Designing a minibinder against an MBL fold metallo-hydrolase

The target was a metallo-hydrolase of the metallo-β-lactamase (MBL) fold from Gammaproteobacteria, and the binder was a mostly helical protein of 94 residues.

Target sequence: MQLIKCNNYQSWAYKSDEACILVDPWLSELQEIPGARWLLYREKTSDHYFLRYNLIDKVTHLVVTAHFSDHLDPESLKYFDKGIKIFTTKHASYALSKLGFTNIIVVKAGDKFDINNMTLEIEEAGKPYNTTSFAYYLHSNGKTVFHEPHTINKNFVSKHPIEVLISTTDLVKVFGMVMVSMSYNKLRKIIDNNHVEYIAPTGSKPSHSKGLLSRVLYIKEENQNVIFDDNRVCSNSYDSFVI

Starting binder sequence: VDFDLLKGLSPEEALQFLFEFEGFVEYGDPSEEDLEELFKRYPGHDPSDAAEYAFKAFEDNKKNPASAFLLFASFLLAFIKKARNGDFDDDFDD

Co-folded model of the target and the binder:
């Protein structure tokens, strides 16, 4: 099974011989809150892996981890057949239904799904995302990838040894007060308390967000080229890791 | 505007509410019942009264597409006010 960093932001893929799971696709030029670009938007900095290599028709399953515009981009979802199976949240399911998707599975923590030789196991997201997002384990070949799109609770204990932890690495706070991402220091504590072999950074350079809401974020960017240097995988777009 | 809809909420609970409400504003066409279920999880007002008030903003979107966003903005302003008063804890950094 191949783990692929699909872009410089939030999108990842899991590719096996007979299945390809694409997470939080962003293929469009502009990612925005629909009808409210003035509030929050982002511009694409590089092509998505599946656009770049003309592989969209190979995607068999979608995972949409949240309804926020950086995980659910309506323009990007237009590339996919409306019958494609999608694992997502209740809130995101409303948007996906409105876009015409007919094979939507709303997930909850503890759910397990077999997808060819891969198993998707749903985990509760860290606060404050625990009611609007989810984390997940992806199991293949006796090894596990854990993906938390936003935050991991400081008292988190993984149900499984983690070969690759996909996590945010830059500190982001709303109004300078509430953490809404991981930081180096918080990740170090999580790794000290869990079996984690590698770190794969996601959500790179959140300071490139624009619009009115971007002004209420405090951001301390970590030097991703230095942190976790010996244990870091998938640092750049199109990087892959074989599990 | 001082909407006390965030009354008695922790900073994390207030953000959870804002994230759920934003989901309705961005993609939803919530029923009054959907909104009542949301307000039941975040006490501060009578859930039926709060749901009726909020539902009117979503109905008004058919005439003025900014109506629900303006209500969401009022909740953001309430959150900013609580943050500036030092009502939030930031111990998650350490």
């Amino acid at each position: 099974m191949q783990l692929i960093k699909c872009n410089n932001y939030q999108s990842w893929a899991y590719k096996s011989d007979e299945a390809c799971i694409l997470v939080d696709p962003w293929l469009s030029e502009l990612q925005e809150i629909p009808g409210a670009r003035w509030l929050l938007y982002r511009e694409k900095t590089s092509d998505h892996y599946f656009l770049r290599y003309n592989l969209i028709d190979k995607v068999t399953h979608l995972v949409v981890t949240a309804h926020f515009s950086d995980h659910l981009d309506p323009e990007s979802l237009k590339y996919f057949d409306k019958g494609i199976k999608i694992f997502t949240t209740k809130h995101a399911s409303y948007a996906l239904s409105k876009l015409g998707f007919t094979n939507i599975i709303v997930v909850k923590a503890g759910d397990k799904f077999d997808i060819n030789n891969m198993t998707l196991e749903i985990e509760e997201a860290g606060k404050p995302y625990n009611t609007t997002s989810f984390a997940y384990y992806l199991h293949s070949n006796g090894k596990t990838v854990f993906h938390e799109p936003h935050t991991i609770n400081k008292n988190f204990v993984s149900k499984h040894p983690i070969e690759v932890l996909i996590s945010t690495t830059d500190l982001v706070k709303v109004f300078g007060m509430v953490m809404v991402s991981m930081s180096y220091n918080k990740l170090r504590k999580i790794i000290d308390n869990n079996h984690v072999e590698y770190i794969a950074p996601t959500g790179s350079k959140p300071s490139h967000s624009k619009g009115l809401l971007s002004r209420v974020l405090y951001i301390k960017e970590e030097n991703q080229n230095v942190i976790f240097d010996d244990n870091r995988v998938c640092s750049n777009s199109y990087d892959s890791f074989v599990i | 505007v001082d909407f006390d809809l965030l009354k008695g909420l922790s900073p994390e609970e207030a953000l959870q509410f804002l994230f759920e409400f934003e989901g309705f504003v961005e993609y939803g066409d919530p029923s009054e019942e959907d909104l009542e279920e949301l307000f039941k999880r975040y006490p501060g007002h009578d859930p039926s009264d709060a749901a009726e008030y909020a539902f009117k903003a979503f109905e008004d979107n058919k005439k003025n597409p900014a109506s629900a966003f303006l209500l969401f903005a009022s909740f953001l302003l309430a959150f900013i006010k609580k943050a500036r008063n030092g009502d939030f804890d930031d111990d998650f950094d350490d």

The site spanned several target loops, a helix bearing His91 and Tyr94, and a nonpolar stretch from Phe175 to Met179. The binder's first helix lay against target His67, His91 and Pro128, while its fourth helix and tail reached the nonpolar stretch. All structures and binding effects here came from computation, with nothing measured. Each step applied swaps to the binder and compared the result with the running best.

The first step combined E12M, F19V, E20A and F79V and gave a far poorer predicted binder, with no reliable pose. Binder Phe19 had rested among target Phe68, Pro128, Tyr129 and Thr132, and Glu20 had hydrogen-bonded to target His91 and Thr131. Binder Glu12 and Phe79 had touched target Lys127 and Phe175, respectively. Losing both aromatic bulk and polar partners probably mattered, though no single swap could be blamed.

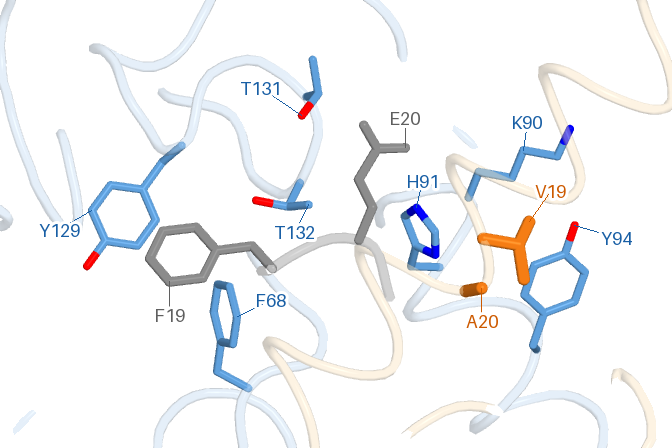
F19V and E20A overlaid on the earlier pose near target Phe68, His91 and Tyr129, with old side chains gray, new ones orange and target residues blue. Each close-up shows one of several predicted models, with close polar atoms joined by dashes; the description keeps to bonds found in a majority of the models.

With E20D, E22R, F69L and F92Y, the design was again a far poorer predicted binder and could not be placed confidently. Aspartate shortened the reach of binder Glu20, and arginine reversed the charge of Glu22, a hydrogen-bond partner of target His67. Binder Phe69 had leaned on target Leu39, while Phe92 had only grazed target Met179.

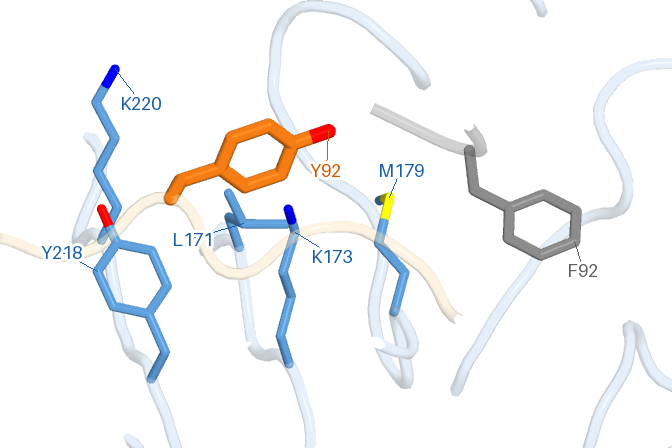
F92Y overlaid on the earlier pose near target Lys173 and Met179.

E26K and F88S together made neither a better nor a poorer predicted binder. Binder residue 26 traded packing on target Ile33 and Pro34 for a hydrogen bond to target Ser69, and Ser88 still touched target Met177 as phenylalanine had. Neither swap was kept.

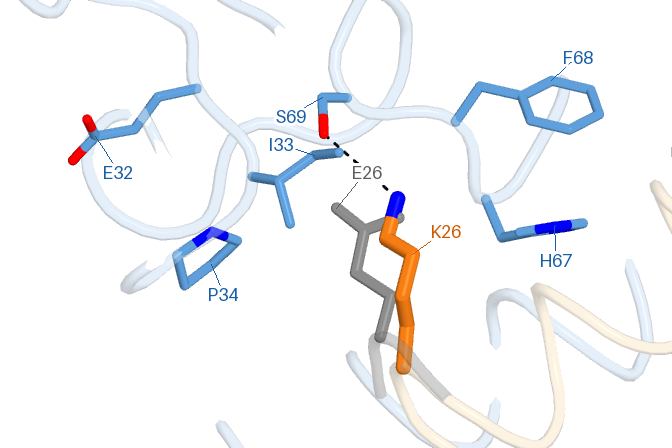
E26K beside target Ile33, Pro34 and Ser69.

Next came E20S, D34E, F69A and D93Y, which produced a far poorer predicted binder without a dependable pose. Binder Asp34 and Asp93 had been marginal to the interface. Likelier causes were serine falling short of Glu20's partners and alanine removing the ring that had met target Leu39.

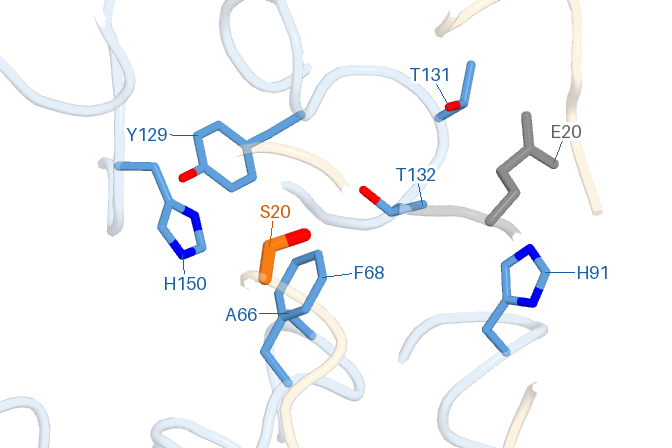
E20S overlaid on the earlier pose near target His91, Thr131 and Thr132.

E26V alone yielded a better predicted binder and became the running best. Glutamate had lain against target Ile33 and Pro34, and valine kept the Pro34 contact, plausibly suiting that nonpolar ring better than a charged group. Elsewhere, binder Phe92 gained target Met177, while the first helix lost some packing, including Tyr27 on target Leu72.

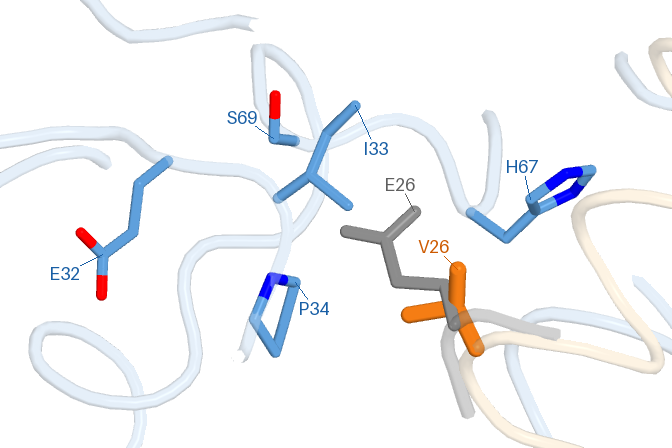
E26V beside target Ile33 and Pro34.

The set E20S, V26E, G28D and F88V was a far poorer predicted binder, and its placement was uncertain. It undid the valine swap and removed the glutamate that bonded to target Thr131. It also put a charge at binder Gly28, close to target Tyr94 and Lys98, and shrank the side chain on target Met177.

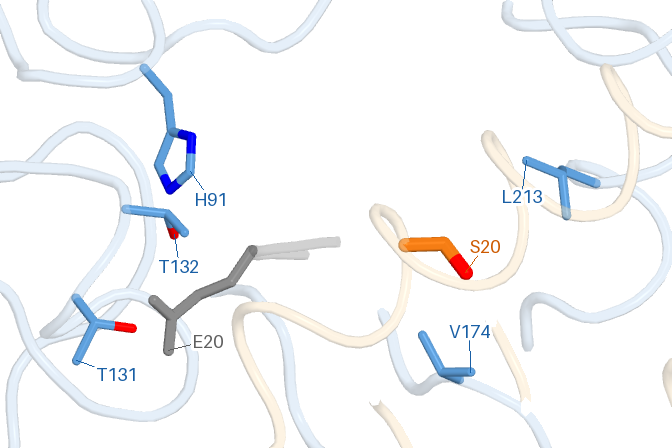
E20S overlaid on the earlier pose near target His91 and Thr131.

D29G by itself gave a far poorer predicted binder with no trustworthy pose. Binder Asp29 had made no steady target contact, so the contacts did not explain this. A second glycine beside Gly28 may have loosened the loop after the first helix.

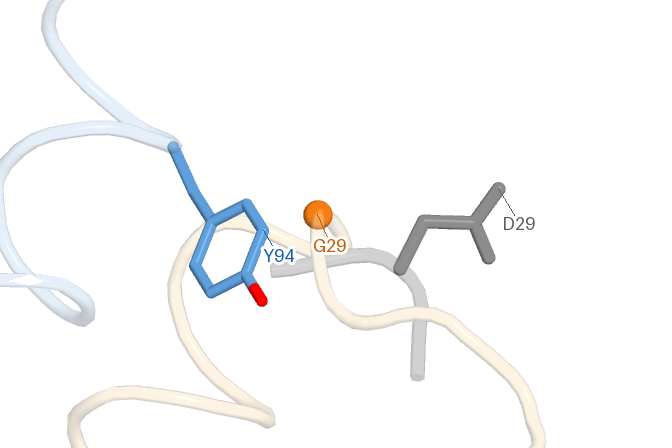
D29G near target Tyr94.

Combining V1M, P11L, F72Y and I80R also led to a far poorer predicted binder that lacked a settled pose. Binder Pro11 had touched target Met177, and Ile80 had lain against target Phe175, where a charged arginine was plausibly a poor substitute. Binder Val1 and Phe72 had no lasting target contacts.

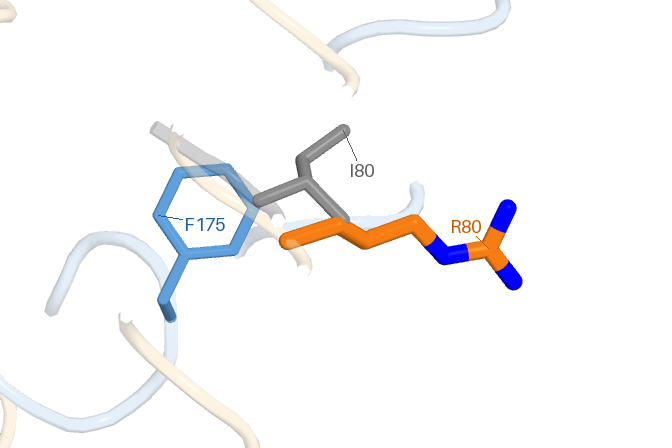
I80R overlaid on the earlier pose near target Phe175.

E13K and G23V made a far better predicted binder, and both were carried forward. Binder Gly23 had only brushed target His67 and His91, whereas valine packed against both and against Tyr94. The pose shifted: binder Glu12 formed a salt bridge with target Lys127, Gln16 bonded to target Asn130, and Glu20 let go of target Thr131. Since binder residue 13 stayed clear of the target, filling the space among the rings was the likelier cause, although valine was not tested alone.

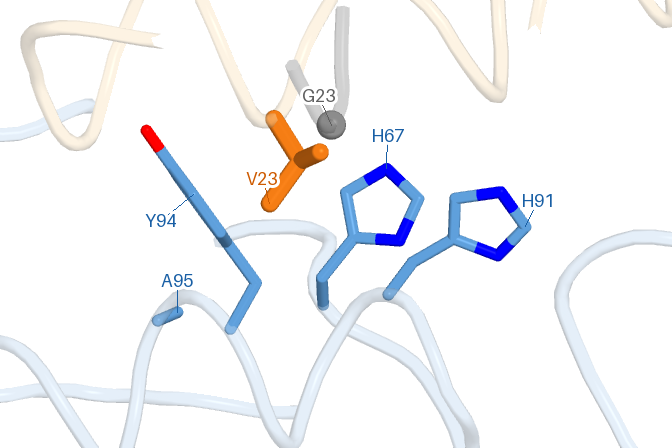
G23V among target His67, His91 and Tyr94.

The lone swap Q16V left a far poorer predicted binder, with no convincing pose. Binder Gln16 had packed on target Pro128 and hydrogen-bonded to Asn130. Valine's short, nonpolar side chain could not supply that bond, which suggested a need for a polar group with some reach.

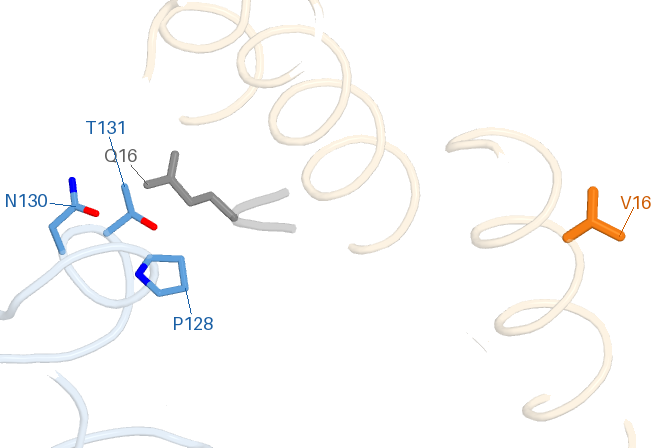
Q16V overlaid on the earlier pose near target Pro128 and Asn130.

After L70I and L76I, the design was about as good a predicted binder as the running best, and neither swap was retained. Binder residue 70 remained off the interface. Residue 76 went from grazing target Leu213 to packing on Phe175, but binder Val23 lost target Tyr94, perhaps offsetting the gain.

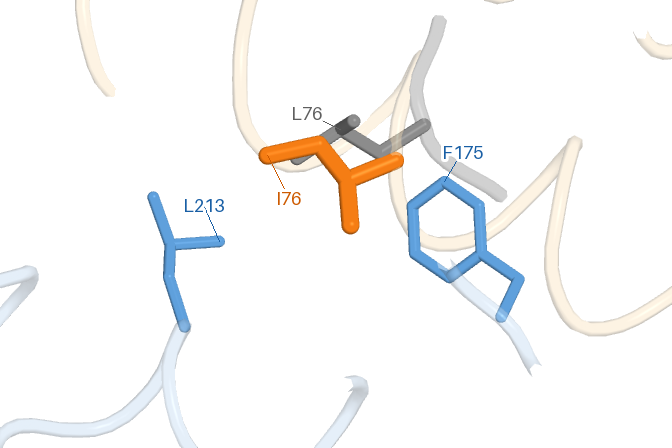
L76I near target Phe175 and Leu213.

A far poorer predicted binder resulted from Q16M and F92M, again without a firm pose. Methionine had roughly glutamine's length but lacked its amide for target Asn130, consistent with the valine result. Binder Phe92 had been lying against target Lys154, Lys186 and Lys189, so losing that ring may also have contributed.

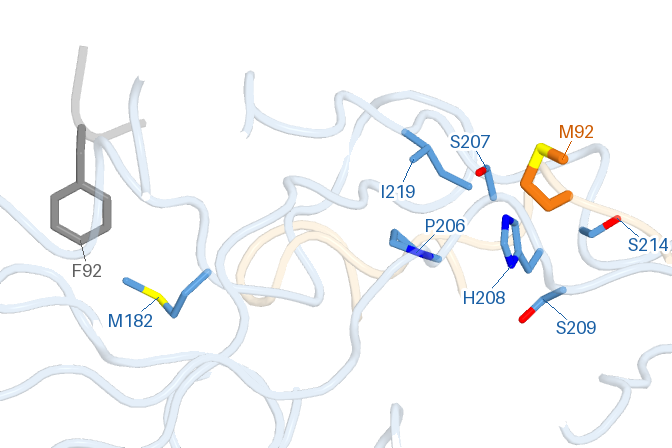
F92M overlaid on the earlier pose near target Met182, Pro206 and His208.

V23A with F88G was a poorer predicted binder. Alanine still touched target His67 and His91 but no longer reached Tyr94, which binder Phe24 and Tyr27 also lost. Gly88 gave up the phenylalanine's contact with target Val178. The retreat from Tyr94 fitted the idea that position 23 needed valine's bulk, though the two swaps were not separated.

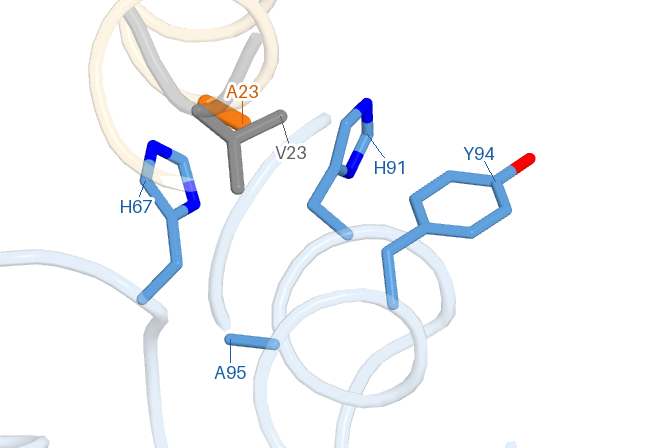
V23A among target His67, His91 and Tyr94.

F19S and E20Y turned the design into a far poorer predicted binder with no credible pose. Serine removed the ring nestled against target Phe68, Pro128 and Tyr129. Tyrosine replaced the glutamate bonded to target His91 with a bulky ring that may not have fitted.

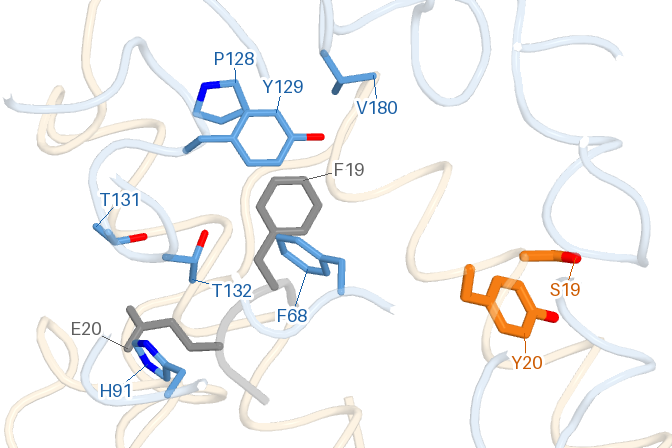
F19S and E20Y overlaid on the earlier pose near target Phe68, His91 and Tyr129.

N61A, L76I, F88G and D90Y together gave a better predicted binder, which took over as the running best. Binder Asp90 had barely reached target Met179, but Tyr90 packed on Val178 and made backbone-to-backbone hydrogen bonds with Met177 and Met179, as a paired strand would. Binder Ile76 again met target Phe175, Gly88 lost target Val178, and residue 61 stayed out of contact. The tail's pairing was a plausible source of the gain, but no swap was isolated. F88G's presence here also pointed toward V23A as the cause of the earlier loss.

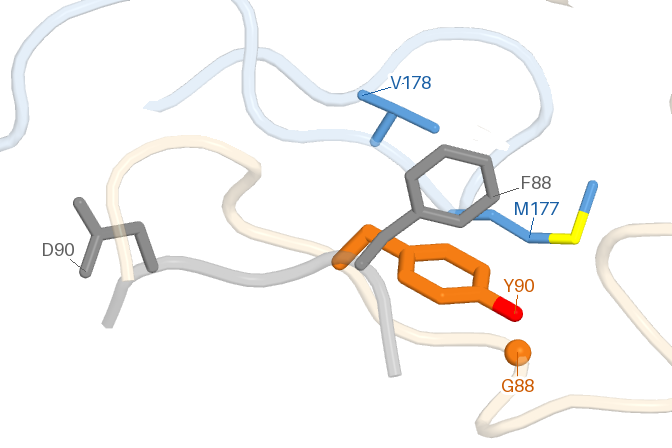
D90Y and F88G beside target Met177 and Val178, with the old binder overlaid on the new pose.

G8R made an equally good predicted binder, near enough, and was not kept. Neither glycine nor arginine at this binder loop position made steady contact with the target.

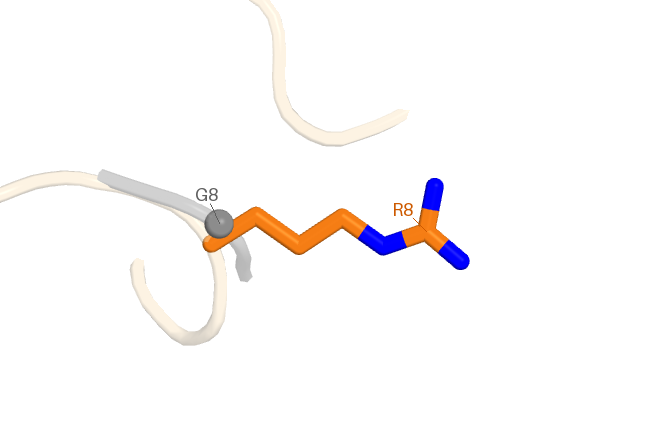
G8R, with no target residue close enough to be drawn.

The best design overall carried E13K, G23V, E26V, N61A, L76I, F88G and D90Y. It was a far better predicted binder than the start, with a confidently modelled interface.

Final binder sequence: VDFDLLKGLSPEKALQFLFEFEVFVVYGDPSEEDLEELFKRYPGHDPSDAAEYAFKAFEDAKKNPASAFLLFASFILAFIKKARNGDGDYDFDD

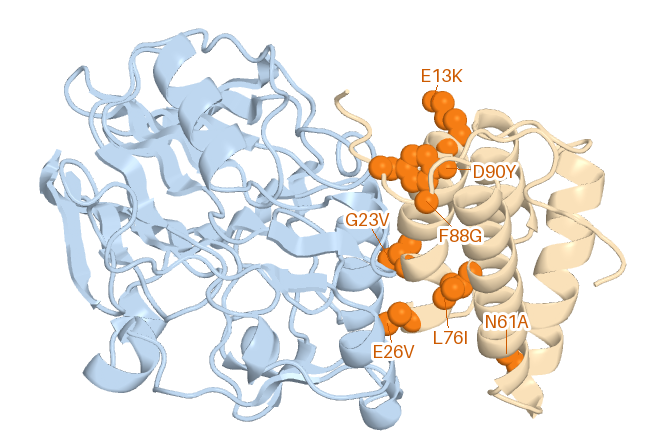
The whole final complex, with the target pale blue, the binder pale orange and side chains changed from the start as orange spheres.

Overall, the predictions favored a first helix that mixed nonpolar packing with well-placed polar groups. That meant valine at binder position 23 among target His67, His91 and Tyr94, valine at 26 on target Pro34, and glutamine at 16 for target Asn130. Binder Phe19 on target Phe68, Pro128 and Tyr129, Glu20 at target His91 and Glu22 at target His67 also looked worth keeping, although they were only ever changed alongside other residues.

Along the target's nonpolar stretch, the favored design placed binder Ile76, Phe79 and Ile80 on Phe175 and paired Tyr90 with the strand. Its acidic tail residues, Asp89, Asp91 and Asp93, formed salt bridges with target Lys173 or Lys186. The predictions argued against nonpolar replacements at binder position 16, glycine at 29 and, less directly, shrinking Val23 or disturbing Phe19 and Glu20.